User: What chemical problem does this site on bacterial acyl carrier protein pose for a nanobody?

Target: MDTRFEQILKSVAELPDEFEILAEQDLREDLDIDSLRLIDVVLGIEEEFNVELGEDALAKAKTAGQLWAEIAAVAAV

Starting nanobody: QVQLQESGGGLVQPGGSLRLSCAASGRTISGYVLSWFRQAPGKEREFVAVAPPTPGRTFYADSVQGRFTVSRDDAKNTVYLQMNSLKPEDTAVYYCAIIERAGKYTYHHYWGQGTQVTVSS

Folding the sequences together gives this model.
């Protein structure tokens, strides 16, 4: 997964820089990204990647890997 | 310092409508992301709607999609939540919030006092 994406997750979840984000980790249960923190993640992603995530992306993504897949689908890489 | 005051809550029957207002003072809402959250008894606060400063990119929780509409009036320093087709599960205290960038990838939230919405037959 992209390093910027992983840094956004760690920054919002207040995880250490050395923490390893794995694609199978659950955003809520493994990373402690609740509804409040998820809004901050979306804002960070949209600023960093110049994309607009839709409601579908938020509804579909339960894991870090699933969220990254939604970003990659809309981002100009 | 910013202060947010929600209003427009109340008791309404299932299928009814309410319009919530959130008036800001102490700072302009222009250029800031505004949001609505709600909290039902015994549950965590969950997001309802997000209203960015740029028109055309609002988004909603799945549970309210198609029923709720967020709007903002920057001239009146006020954000609104139009709630239609209300259901008992929409019963909660509704809060508005201003989201301010605090650092790279970090944000601070300023919350209102909340307004009670009760949907009951």
């Amino acid at each position: 997964m992209d390093t910027r994406f992983e840094q956004i997750l760690k920054s919002v979840a207040e995880l250490p820089d050395e923490f390893e984000i794995l694609a199978e980790q659950d955003l809520r249960e493994d990373l402690d990204i609740d509804s409040l923190r998820l809004i901050d993640v979306v804002l960070g992603i949209e600023e960093e990647f110049n994309v607009e995530l839709g409601e579908d992306a938020l509804a579909k993504a339960k894991t870090a890997g699933q969220l990254w897949a939604e970003i990659a689908a809309v981002a100009a890489v | 310092q910013v202060q947010l005051q929600e209003s427009g809550g109340g008791l309404v029957q299932p299928g009814g409508s309410l319009r919530l207002s959130c008036a800001a003072s102490g700072r302009t809402i222009s250029g800031y992301v505004l949001s609505w959250f709600r909290q039902a008894p015994g549950k965590e606060r969950e997001f309802v709607a997000v209203a960015p400063p740029t028109p055309g990119r609002t988004f909603y929780a799945d549970s309210v999609q198609g029923r709720f509409t967020v709007s903002r009036d920057d001239a009146k320093n006020t954000v609104y939540l139009q709630m239609n087709s209300l259901k008992p599960e929409d019963t909660a205290v509704y809060y508005c919030a201003i989201i301010e960038r605090a650092g790279k990838y970090t944000y601070h939230h300023y919350w209102g006092q909340g307004t009670q919405v009760t949907v009951s037959s």

Model: The binder must cover a greasy helical patch, including target Leu36, Ile39, Val42 and Leu43, while accommodating the acidic side chains around it. All structures and binding outcomes here are computed from models, not measured. Numbering is sequential along each chain, and swaps are always in the binder.

User: What does L34A+F59K+Y107F+H108K do? Binder Phe59 packs on target Ile39, Val42, Glu55 and Leu58, and Tyr107 on Asp40 and Leu43. Leu34 and His108 have no steady contacts.

Model: It is predicted to bind better and becomes the current lead. Lys59 forms a salt bridge with target Glu46 and hydrogen-bonds to the Leu53 backbone, while Phe107 adds target Gly44. Lysine plausibly suits this acidic edge, though no swap is isolated.

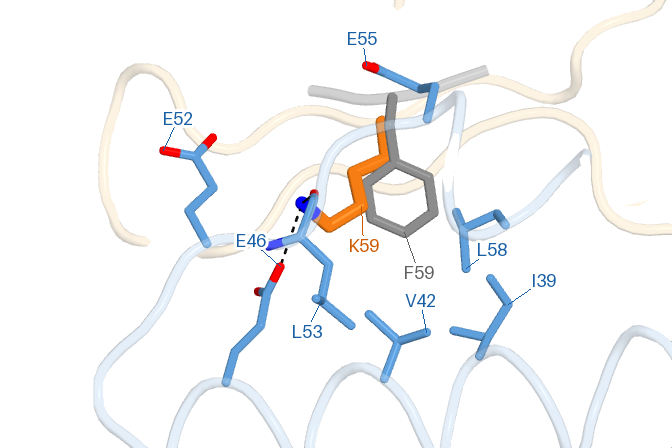
F59K near target Val42, Glu46 and Leu53, with the old side chain gray, the new one orange and target residues blue. Each close-up shows one of several predicted models, with close polar atoms joined by dashes; the description keeps to bonds found in a majority of the models.

User: And K59F+H109Y? It replaces that lysine and binder His109, which packs on target Leu36 and hydrogen-bonds to Asp40.

Model: The pair is predicted to be strongly deleterious. No reliable pose emerges, so contacts cannot explain why.

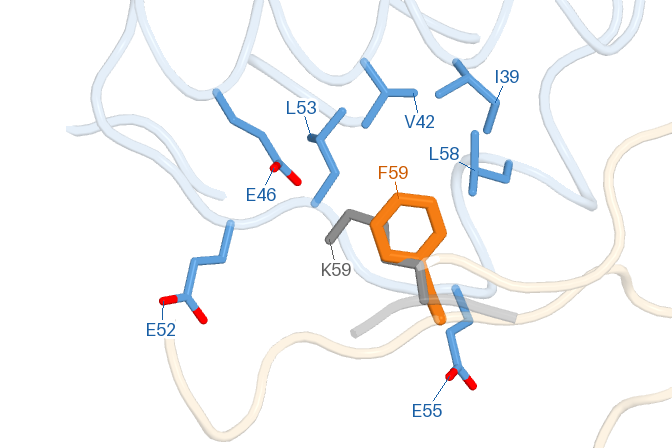
K59F near target Val42, Glu46 and Leu53.

User: What about G56K, where the CDR2 glycine only grazes target Glu52?

Model: This is predicted to be beneficial and is carried forward. Lys56 packs on target Glu52 and forms a salt bridge with it, so charge pairing probably helps. Binder Arg57 also gains hydrogen bonds to target Asn50 and the Glu46 backbone.

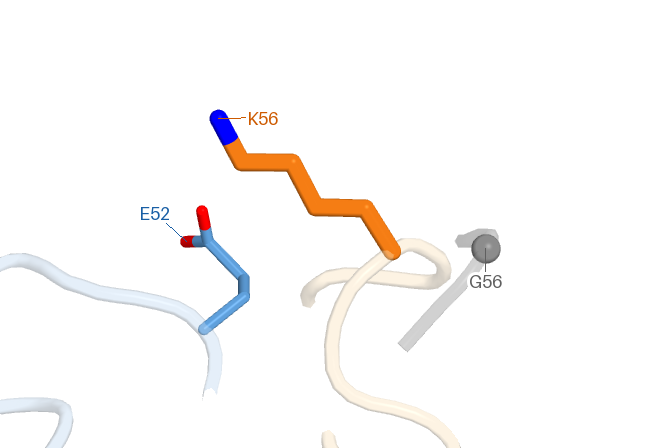
G56K beside target Glu52.

User: How does K56G+F107Y fare? It changes that lysine and binder Phe107, which rests on target Asp40, Leu43 and Gly44.

Model: It is predicted to bind worse. Tyr107 hydrogen-bonds to the target Gly44 backbone, but the salt bridge from position 56 disappears, a likely part of the cost.

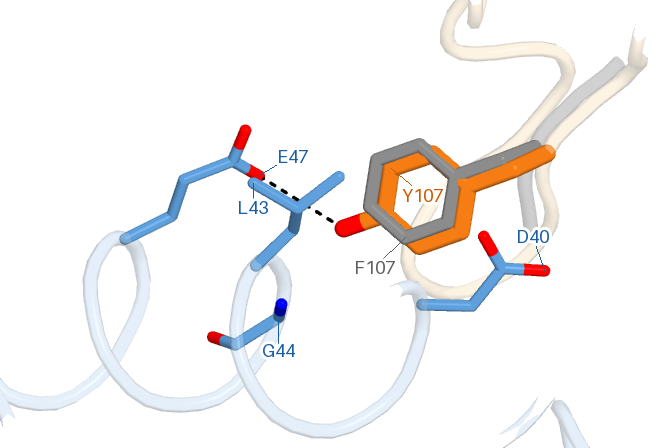
F107Y near target Asp40, Leu43 and Gly44.

User: And K56R+H109Y, at the binder residues that meet target Glu52 and Asp40?

Model: Predicted binding is far worse. Arg56 trades the salt bridge for hydrogen bonds to the target backbone at Glu46 and Val51, and binder Arg57 loses its bonds to Glu46 and Asn50. Tyr109 keeps the histidine's contacts, so these don't reveal its share.

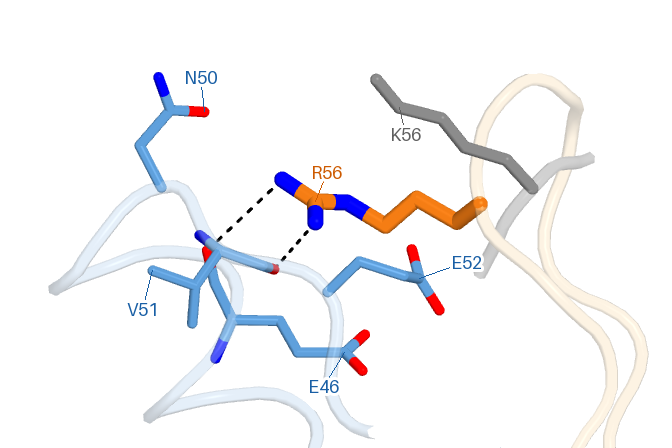
K56R near target Glu46, Val51 and Glu52.

User: What about R57N? Binder Arg57 hydrogen-bonds to target Asn50 and the Glu46 backbone, and pairs with Glu52.

Model: It is predicted to be deleterious. Asn57 only brushes target Glu52, apparently too short to maintain that network in this loop.

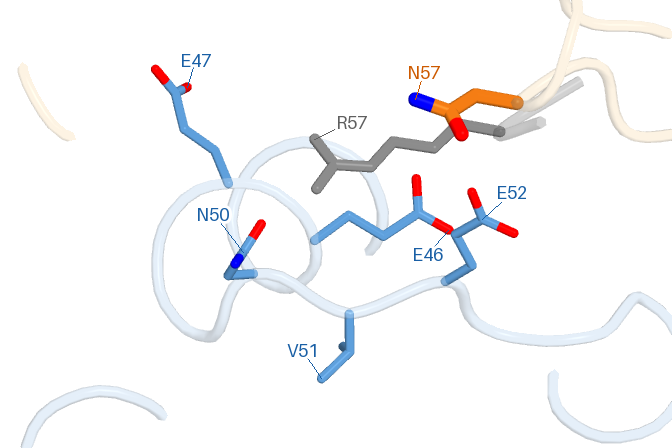
R57N near target Glu46, Asn50 and Glu52.

User: And R57H+H109N, changing the same arginine and the histidine bonded to target Asp40?

Model: This variant is predicted to bind far worse. Without a dependable pose, the cause stays open.

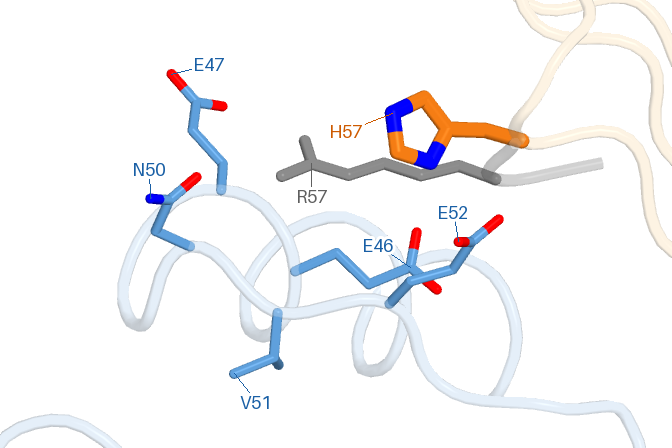
R57H near target Glu46, Asn50 and Glu52.

User: What does P52F+R57N do? Alongside that arginine, it changes binder Pro52 in CDR2, which scarcely reaches target Leu43.

Model: It is predicted to bind better and becomes the current lead. Phe52 packs on target Val42, Leu43 and Glu46, and Asn57 now hydrogen-bonds to Glu46. Binder Tyr60 gains a backbone hydrogen bond with target Glu55, while Lys56 loses its salt bridge. Since R57N alone is unfavorable, the gain points to phenylalanine, probably covering hydrophobic surface that proline leaves open.

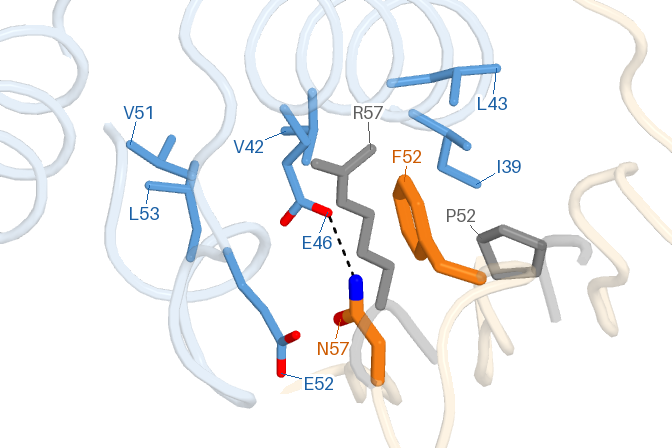
P52F and R57N near target Val42, Leu43, Glu46 and Glu52.

User: How about T58Y+K59S? Binder Thr58 hydrogen-bonds to target Glu55, and Lys59 now packs on Val42, Leu53, Glu55 and Leu58 while pairing with Glu46.

Model: The change is predicted to be strongly deleterious. Tyr58 makes little contact, and Ser59 bonds to the target Glu55 backbone but cannot replace the salt bridge. Binder Tyr60 loses its backbone bond too, so several losses may add up.

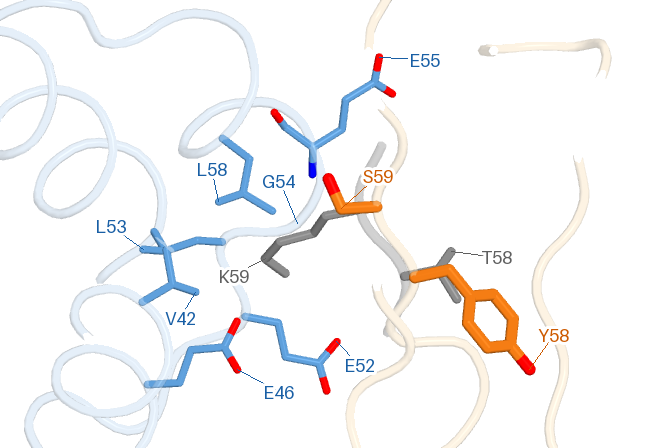
T58Y and K59S near target Glu46, Glu55 and Leu58.

User: And N57R+K59F+F107Y+K108H? Binder Asn57 and Lys59 both engage target Glu46, Phe107 packs on Val12, Asp40 and Leu43, and Lys108 has no steady partner.

Model: It is predicted to bind far worse. Arg57 forms a salt bridge with target Glu46, but Phe59 lacks the lysine's polar bonds. Tyr107 gains hydrogen bonds to target Gly44 and Glu47 while leaving Val12. These trades seem unfavorable, though the blame cannot be divided.

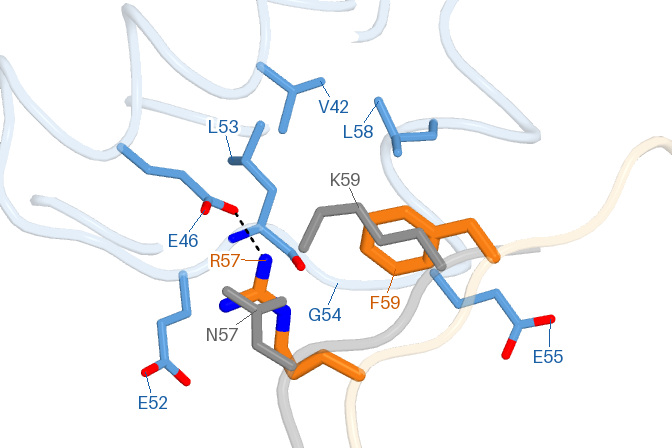
N57R and K59F near target Glu46, Leu53 and Glu55.

User: What of F52W+K104R? Binder Phe52 covers target Val42, Leu43 and Glu46, while Lys104 in CDR3 grazes Glu48.

Model: The prediction is much weaker binding. Trp52 keeps the same partners and Arg104 pairs with target Glu48, but binder Arg101, Phe107 and His109 each lose a packing contact. The bigger ring may displace CDR3, though either swap could be responsible.

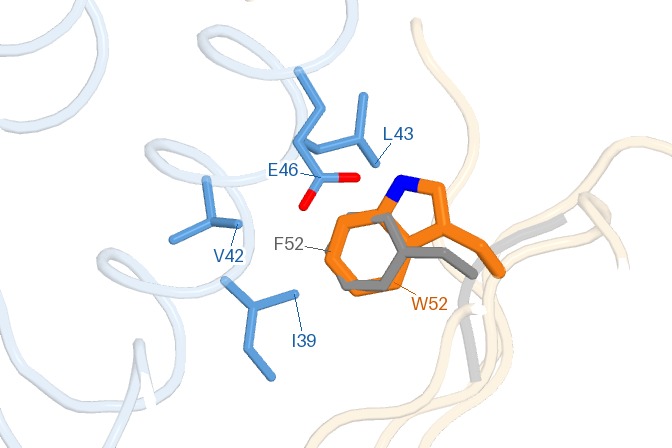
F52W near target Val42, Leu43 and Glu46.

User: And V50I, where the CDR2 valine packs on target Ile39?

Model: It is predicted to be strongly deleterious. Ile50 still touches target Ile39, but binder Ile99 shifts from Ile39 to Leu43, and Arg101 and Phe107 lose packing. One extra methylene apparently crowds a snug spot.

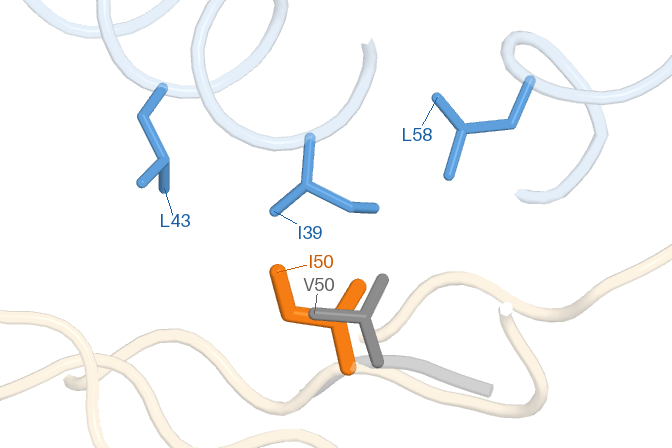
V50I near target Ile39, Leu43 and Leu58.

User: What about K56G, now that the lysine only skims target Glu52?

Model: It is predicted to be neutral, and the current lead keeps Lys56. Glycine makes equally little contact. The lysine seems to matter only when the loop positions it for a salt bridge.

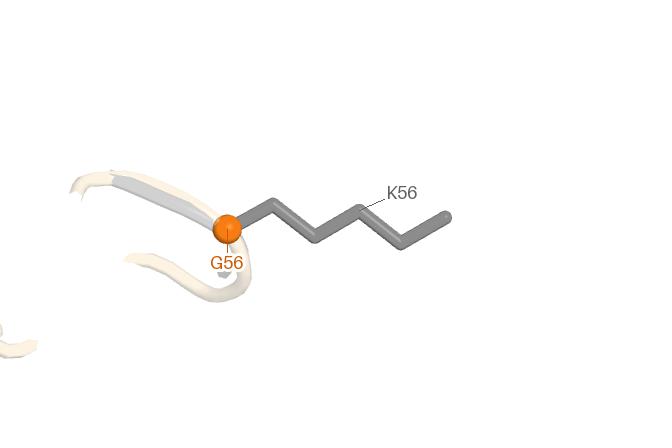
K56G, with no target residue close enough to be drawn.

User: And F52R+K56Q+R101Y+Y105N? Besides binder Phe52 on the hydrophobic patch and the loosely placed Lys56, it changes Arg101, which packs on target Leu43 and pairs with Glu47, and Tyr105, on target Gln7, Ile8 and Ser11.

Model: This variant is predicted to bind far worse. Arg52 pairs with target Glu46 but leaves Val42, and Gln56 has no steady contact. Tyr101 keeps only target Glu47, and Asn105 only Ile8. Reduced packing is a plausible shared cause.

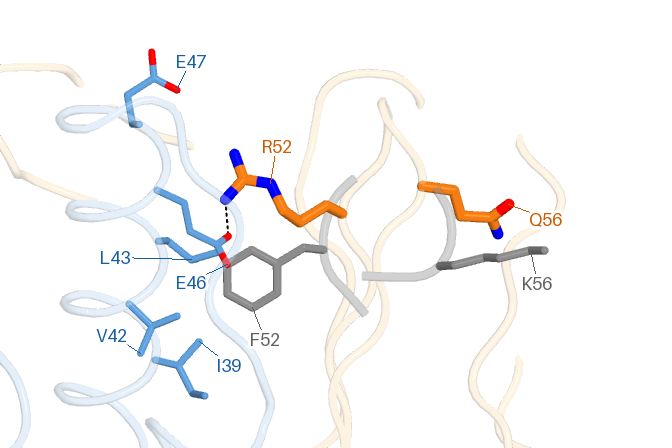
F52R and K56Q near target Val42, Leu43 and Glu46.

User: How does R101N fare, replacing the arginine on target Leu43 and Glu47?

Model: Predicted binding is about the same, so the current lead stays. Asn101 hydrogen-bonds to target Glu47, and binder Tyr105 gains a bond to Glu48. The salt bridge appears replaceable.

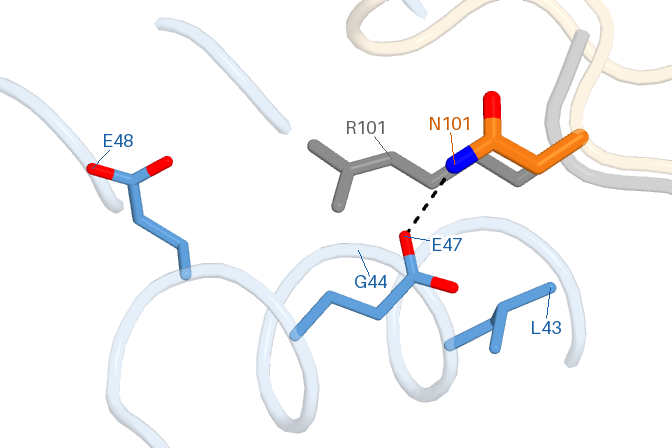
R101N near target Leu43, Glu47 and Glu48.

User: And N57S+K104Y? Binder Asn57 bonds to target Glu46 and packs on Glu52, while Lys104 hardly meets Glu48.

Model: Together they are predicted to be strongly deleterious. Ser57 bonds to target Glu52 instead, Tyr104 makes only glancing contacts, and binder Phe52 loses its packing on Glu46. A looser hold on that glutamate may contribute, but neither swap is isolated.

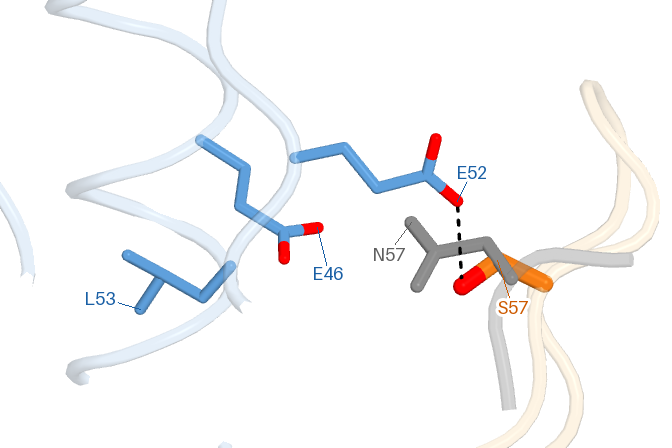
N57S near target Glu46, Glu52 and Leu53.

User: Which design is best overall?

Model: The one carrying L34A+P52F+G56K+R57N+F59K+Y107F+H108K. It is predicted to bind far better than the start, with moderate confidence in the modelled interface.

Final nanobody: QVQLQESGGGLVQPGGSLRLSCAASGRTISGYVASWFRQAPGKEREFVAVAFPTPKNTKYADSVQGRFTVSRDDAKNTVYLQMNSLKPEDTAVYYCAIIERAGKYTFKHYWGQGTQVTVSS

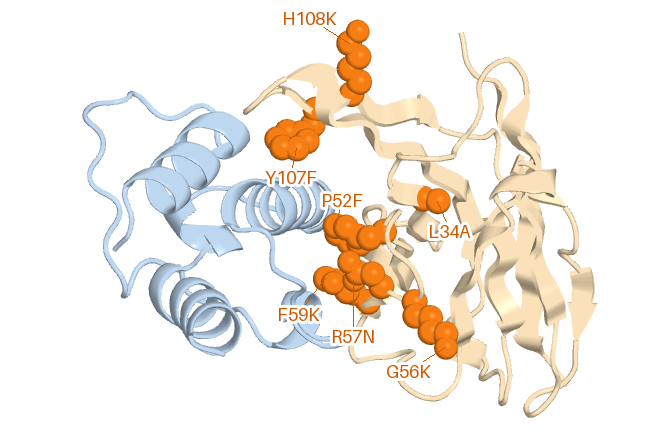
The final complex, with the target pale blue, the binder pale orange and side chains that differ from the start as orange spheres.

User: So what does this target want from a binder?

Model: The predictions favor closely fitted hydrophobic side chains at the center: binder Phe52 over target Val42 and Leu43, and the small Val50 against Ile39. Binder Phe37, Phe47, Ile99 and Trp111 extend that cover, while Tyr105 and Phe107 reach the target's first helix.

At the acidic rim they favor polar partners: binder Lys59 and Asn57 for target Glu46, Thr58 and the Tyr60 backbone for Glu55, and His109 for Asp40. Much of this evidence comes from combined swaps. Binder position 101 accepts arginine or asparagine, and position 56 accepts lysine or glycine once Phe52 and Asn57 are present.

They argue against extra bulk at binder position 50 and, less certainly, against tryptophan or arginine at 52 and replacing Lys59 or His109. A new salt bridge is no assurance of better predicted binding when nearby packing is lost.